Q: What does the starting design look like on its target? It is a nanobody against a C40 family peptidase from Clostridium perfringens.

Target: MGRPYVFGATGPDSFDCSGFTSYVYRNAVGREITRTTYTQINQGRPVSRDQLQPGDLVFTNGVGHVGIYVGGGNMIHAARPGVGVIVGPIYNFSSARRIL

Starting design: QVQLVESGGGSVQAGGSLRLSCAASGNTSSILIVGWFRQAPGKEREGVAALLRRIGFAYYADSVKGRFTVSLDNAKNTVYLQMNSLKPEDTALYYCAAIIPGDEVEILKAEDYNYWGQGTQVTVSA

Predicted complex (target, then binder):
């Protein structure tokens, strides 16, 4: 199983990419963050790729997608429709933000 | 190499609780995700929960959400599955499993896990 990707969803039954990051922050950290990639990309402070730490928000394809860095060059994200929550390499890195 | 050993299984009446342990040894620093899976007789192995060690995030299957909790003791390299409000349908052989970074993985998909324990039996009577 993976949770289905549904645009606009924030969990727990389905997610889009920024809904998933909001869910993780709310449930793992107790922290609320904004809901969309367009607003999440402006939260916290900027982080370069070589300075990533677990928990950082990672944006790919500009503002097109967001996940959470989990170390070792990998992020957790709701990748695309039909594919649930996955962990995998960061493709097409654009920027990163540190909230914590 | 990573070795995983489950313990804590047993028999309990419906409504009861059990805590399973998954002790990891070997190259444990490389483990990215620890997952709990279960297999009832005649059924396929299904994902129960997964823990992303480095961010402390636990993800649960719908069937156990609110009843099961995953936690980590880093000092002992041990992951726990606390199972509360147990039901007869929770009866199964429970496995822990681990992923080391590499390919893209779905976090509750058994086929994507690299290392497996031998399993511990949980039996819940009505």
């Amino acid at each position: 199983m993976g949770r289905p990707y549904v645009f606009g969803a924030t969990g727990p039954d389905s997610f889009d990419c920024s809904g998933f990051t909001s869910y993780v922050y709310r449930n793992a950290v107790g922290r609320e963050i904004t809901r969309t990639t367009y607003t999440q990309i402006n939260q916290g402070r900027p982080v370069s790729r070589d300075q990533l730490q677990p928990g950082d928000l990672v944006f790919t394809n500009g503002v097109g997608h967001v996940g959470i860095y989990v170390g070792g060059g990998n992020m957790i994200h709701a990748a695309r429709p039909g594919v649930g929550v996955i962990v995998g390499p960061i493709y097409n890195f654009s920027s990163a933000r540190r909230i914590l | 190499q990573v070795q995983l050993v489950e313990s804590g299984g047993g028999s309990v009446q419906a409504g009861g609780s059990l805590r399973l342990s998954c002790a990891a040894s070997g190259n444990t620093s490389s483990i990215l995700i620890v997952g709990w899976f279960r297999q009832a007789p005649g059924k396929e192995r299904e994902g129960v929960a997964a823990l992303l060690r480095r961010i402390g995030f636990a993800y649960y299957a719908d069937s156990v959400k609110g009843r099961f909790t995953v936690s980590l003791d880093n000092a002992k390299n041990t992951v726990y599955l606390q199972m509360n409000s147990l039901k007869p349908e929770d009866t199964a052989l429970y496995y822990c499993a681990a992923i080391i970074p590499g390919d893209e993985v779905e976090i509750l998909k058994a086929e994507d896990y690299n290392y497996w324990g031998q399993g511990t039996q949980v039996t819940v009577s009505a």

A: Its CDR2 residues Leu52, Ile55 and Phe57 cover a hydrophobic patch that includes target Phe20, Val24, Val70 and Ile76. CDR3 pairs backbone to backbone with target Val85 and Val87, CDR1 touches target Val70 and Val87, and binder Tyr59, Tyr60 and Asp62 meet target Arg3. Numbering runs sequentially along each chain, not by an antibody scheme. All structures and binding effects here are computed, not measured.

Q: Binder Asp103 grazes target Val87, Glu104 and Glu106 lie against target Ile86, and Glu106 also hydrogen-bonds to the target's Gly2 backbone. How does D103G/E104D/E106W alter recognition?

A: Predicted recognition improves, making this the incumbent, the best design so far. Trp106 rests on target Met1, Val83 and Ile86 and hydrogen-bonds to Val83's backbone, although binder Ile107 loses target Val85. The broad ring plausibly buries more nonpolar surface, but three substitutions changed together.

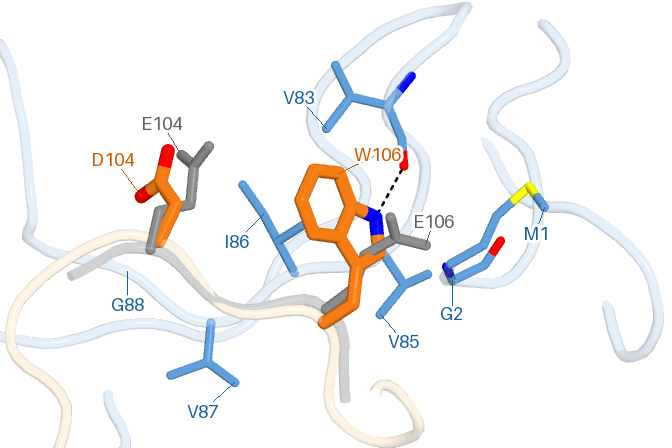
E106W and E104D near target Met1, Val83 and Ile86, with old side chains gray, new ones orange and target residues blue. Dashes in these pictures mark polar contacts in a single prediction; only those that persist from model to model count as bonds in the text.

Q: Binder Leu32 now touches target Val70 and Asn74. Does the L32R design bind less well than the incumbent?

A: Yes, far less well in the prediction, and no reliable pose emerges. A long, charged side chain probably suits the surface around target Val70 poorly.

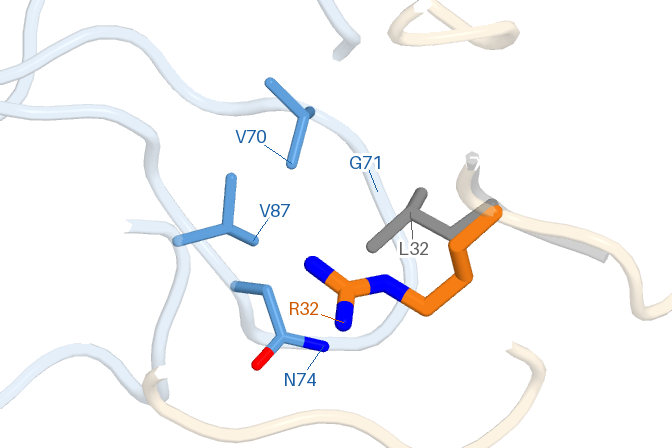
L32R laid onto the earlier design's pose, near target Val70 and Asn74.

Q: Besides those Leu32 contacts, binder Gly103 brushes target Val87 to Pro89, and Trp106 covers target Met1, Val83 and Ile86. Does L32N/G103S/W106F strengthen the hold?

A: No, modelled binding gets weaker. Asn32 trades packing for a hydrogen bond to the target's Val70 backbone, while Phe106 loses target Met1 and the bond to Val83. Reduced packing at either position could be responsible.

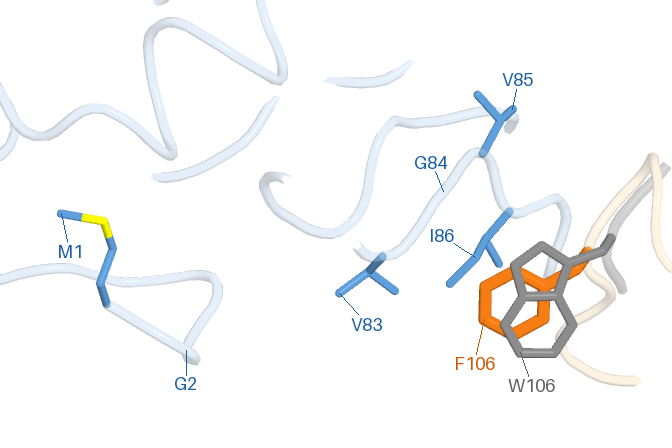
W106F near target Met1, Val83 and Ile86.

Q: Binder Asp104 leans on target Ile86. What should D104E do to complex formation?

A: It is predicted to leave it about the same, so the incumbent stays. Glu104 keeps that contact and adds a salt bridge to target Arg80, perhaps too exposed to water to gain much.

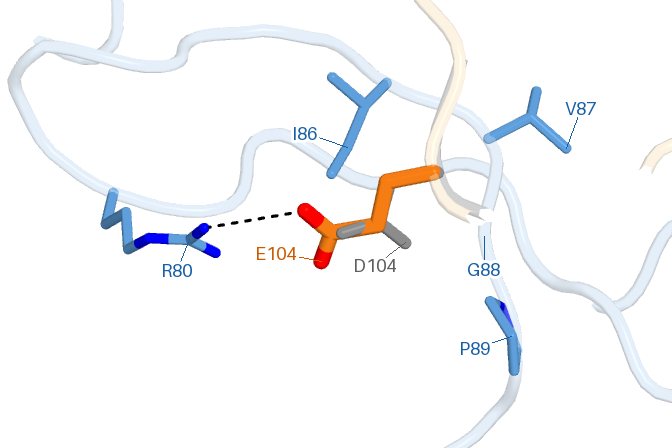
D104E near target Arg80 and Ile86.

Q: Binder Leu32 meets target Val70 and Asn74, Arg54 meets target Pro54, and Asp104 meets target Ile86. How does L32F/R54N/D104R alter recognition?

A: Computed recognition worsens sharply. Phe32 and Asn54 both touch target Val70, and Phe32 reaches target Val87, but binder Val105 and Ile107 stop packing on that valine. The larger ring may crowd CDR3, though no substitution is isolated.

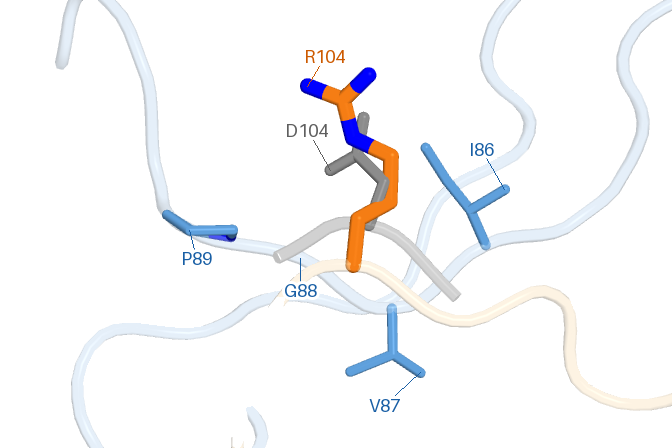
D104R near target Ile86 and Val87.

Q: Binder Ile55 touches target Pro54 and Val70, Phe57 sits among target Phe20, Tyr23, Val24, Ala28 and Ile76, and Asp104 touches target Ile86. Does I55F/F57Y/D104E bind less well?

A: No, it is expected to bind about as well, and the incumbent remains. Phe55 adds target Val24, Gly55 and Ile68, while Tyr57 loses target Phe20 and Tyr23. Gains and losses may cancel.

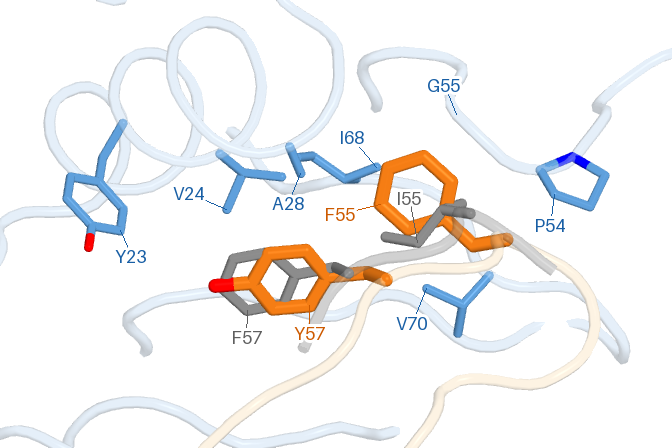
I55F and F57Y near target Tyr23, Val24, Pro54 and Ile68.

Q: Binder Tyr59 lies against target Arg3 and hydrogen-bonds to its backbone. Does Y59D strengthen the hold?

A: Yes, predicted binding strengthens greatly, and this becomes the incumbent. Asp59 stays against target Arg3 and forms a salt bridge with it. A second carboxylate, alongside binder Asp62, probably complements the arginine better than a neutral ring does.

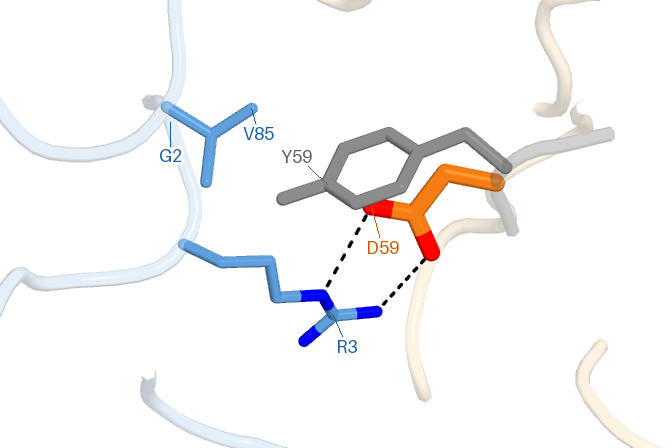
Y59D near target Gly2, Arg3 and Val85.

Q: Binder Ile33 touches target Val87, Phe57 covers target Phe20, Tyr23, Val24 and Ile76, and Pro101 skims target Asn74. What is the forecast for I33V/F57L/P101N?

A: Complex formation is predicted to be strongly disfavoured. Val33 and Asn101 make no lasting contact, and Leu57 keeps only target Val24. The smaller side chains at 33 and 57 likely leave hydrophobic surface uncovered.

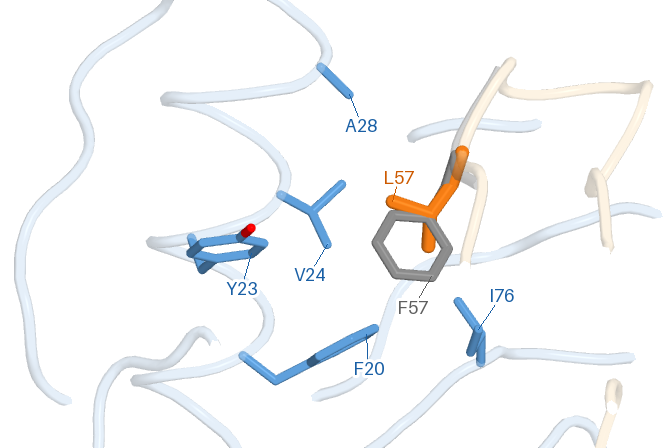
F57L near target Phe20, Tyr23, Val24 and Ile76.

Q: Binder Ile55 rests on target Pro54 and Val70, Asp59 pairs with target Arg3, and Gly103 brushes target Val87 to Pro89. How does I55L/D59Y/G103K alter recognition?

A: Modelled recognition becomes much worse. Leu55 shifts to target Ile68, Tyr59 finds no steady partner, and binder Phe57 loses target Phe20. Losing the salt bridge probably contributes, given the result for Y59D alone.

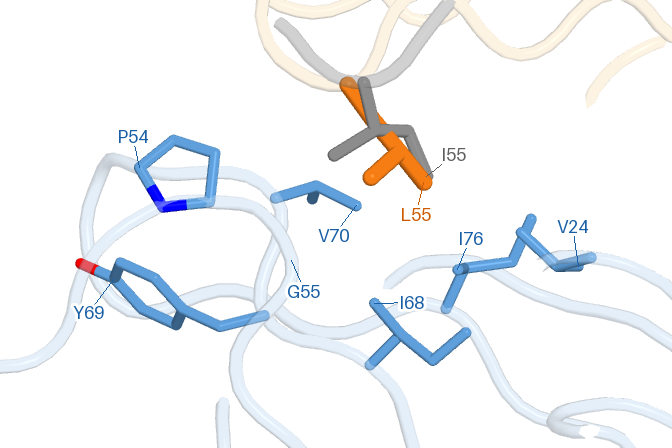
I55L near target Pro54, Ile68 and Val70.

Q: Binder Phe57 spans the target helix carrying Phe20, Tyr23 and Val24, and the strand residue Ile76. Does F57N bind less well than the incumbent?

A: Yes, it is predicted to bind far less well, and cannot be placed with confidence. A small polar amide is presumably a poor replacement for a ring on this greasy patch.

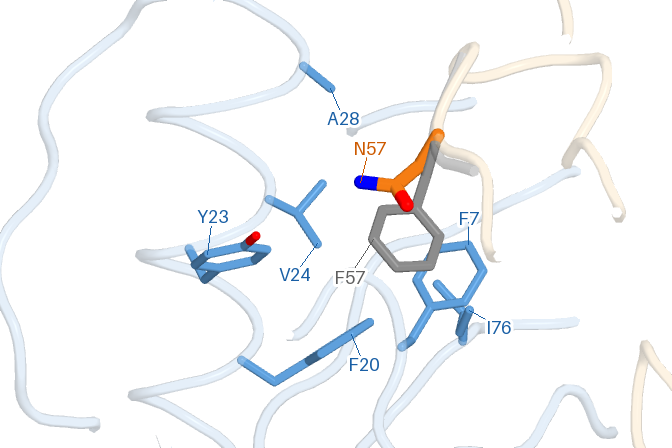
F57N near target Phe20, Tyr23, Val24 and Ile76.

Q: Does F57V, replacing the same ring on the same patch, strengthen the hold?

A: No, computed binding gets much weaker. Val57 loses the patch and touches only target Met1. Hydrophobicity alone seems insufficient without the ring's size and shape.

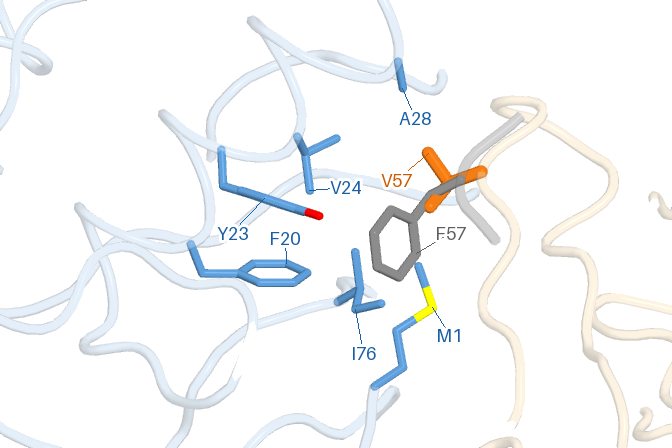
F57V near target Met1, Phe20 and Val24.

Q: Binder Trp106 covers target Met1, Gly2, Val83 and Ile86 and hydrogen-bonds to Val83's backbone. What should W106E do to complex formation?

A: It is predicted to be disfavoured. Glu106 makes only a hydrogen bond to the target's Gly2 backbone. This single reversal shows the tryptophan contributing in its own right, probably through its broad packing.

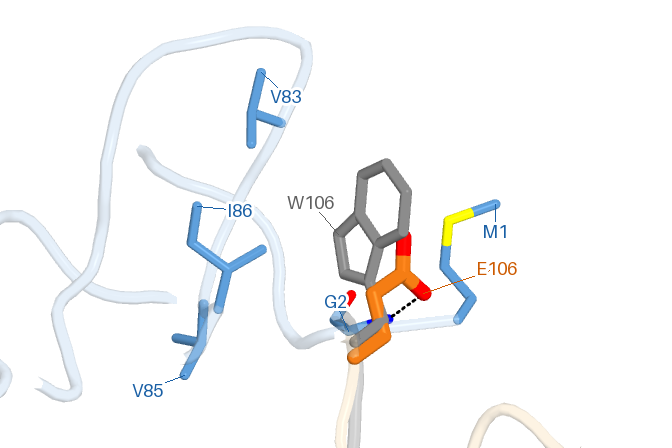
W106E near target Met1, Gly2, Val83 and Ile86.

Q: Binder Arg54 touches target Pro54, Asp59 pairs with target Arg3, and Val105 meets target Val87 through both packing and a backbone hydrogen bond. How does R54K/D59K/V105S alter recognition?

A: Predicted recognition worsens greatly, with no trustworthy pose to inspect. Lys59 may repel target Arg3, and Ser105 may sacrifice nonpolar packing, but the effects cannot be separated.

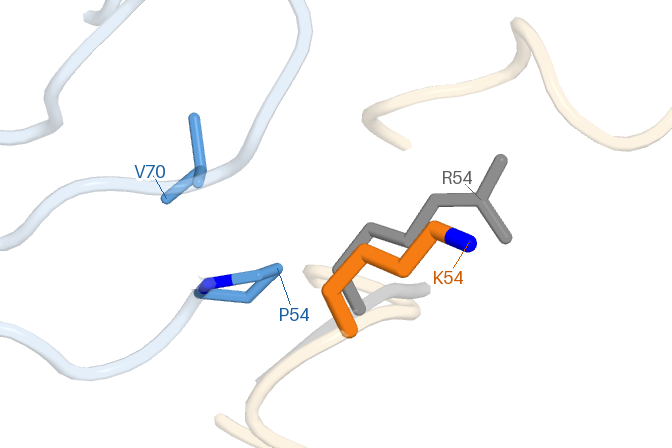
R54K near target Pro54 and Val70.

Q: With binder Val105 paired against target Val87, does V105L alone bind less well?

A: Yes, far less well by prediction, and its placement is uncertain. Valine branches close to the backbone and favours an extended strand, so leucine may disturb the pairing or simply not fit.

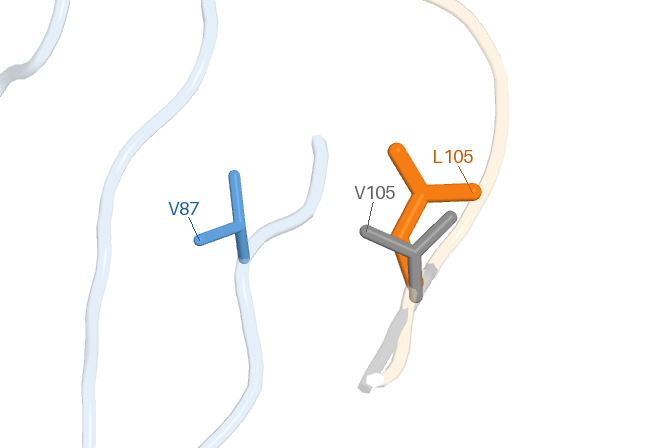
V105L beside target Val87.

Q: Binder Ile33 also sits against target Val87. Does I33W strengthen the hold?

A: No, expected binding gets much weaker, and no convincing pose appears. Tryptophan is probably too bulky for this space.

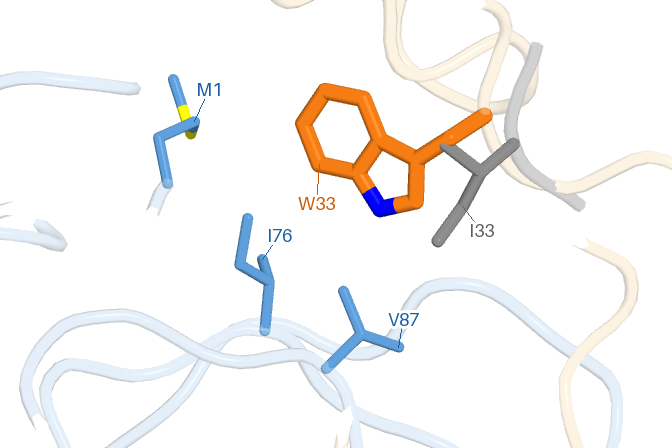
I33W near target Met1, Ile76 and Val87.

Q: Binder Arg54 touches target Pro54, Asp104 touches target Ile86, and Trp106 covers target Met1, Gly2, Val83 and Ile86. What is the forecast for R54S/D104E/W106E?

A: Complex formation is predicted to be disfavoured. Ser54 gains a hydrogen bond to the target's Val70 backbone, but Glu106 contacts only target Gly2. The drop resembles that of W106E alone, suggesting the missing tryptophan as the main cause.

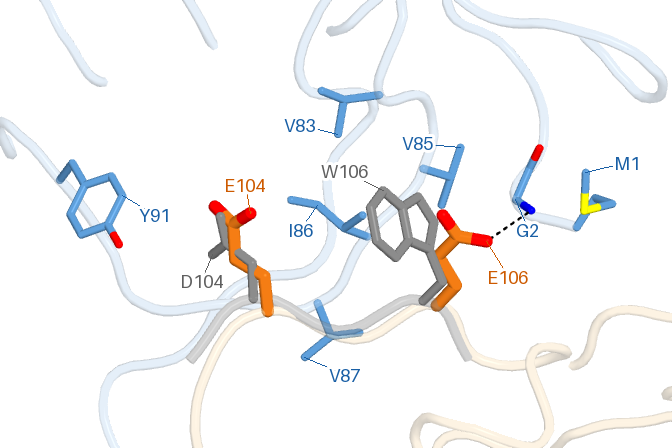
W106E and D104E near target Gly2, Val83 and Ile86.

Q: Which design comes out best overall?

A: The one carrying Y59D/D103G/E104D/E106W, predicted to bind far better than the start, with a confidently modelled interface.

Its sequence: QVQLVESGGGSVQAGGSLRLSCAASGNTSSILIVGWFRQAPGKEREGVAALLRRIGFADYADSVKGRFTVSLDNAKNTVYLQMNSLKPEDTALYYCAAIIPGGDVWILKAEDYNYWGQGTQVTVSA

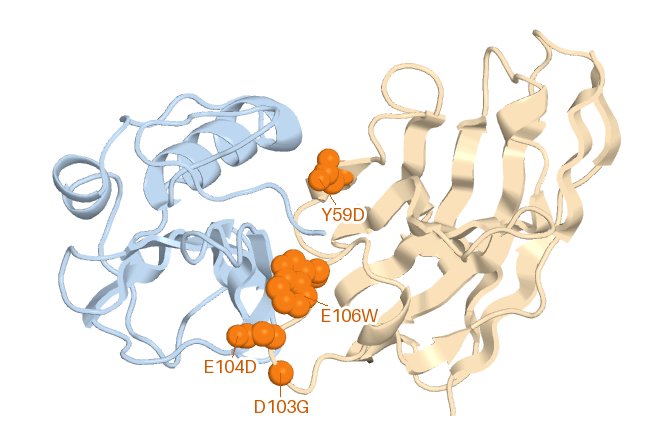
The whole final complex, target pale blue and binder pale orange, with side chains that differ from the start as orange spheres.

Q: What does this target want from a binder?

A: The predictions favour aspartate at binder position 59 facing target Arg3, tryptophan at 106 across target Met1, Val83 and Ile86, and an aromatic ring at 57 on the hydrophobic helix patch. Phenylalanine is best supported there, as tyrosine holds level only in a design with other substitutions. They also favour keeping binder Leu32 against target Val70, and Ile33 and Val105 against target Val87, with the CDR3 backbone pairing intact. Binder position 104 accepts either acidic residue.

The predictions argue against shrinking the binder's side chain at 57, enlarging those at 33 or 105, or placing arginine at 32 or glutamate at 106. Positive charge at 59 also looks unpromising, though it appears only in combination.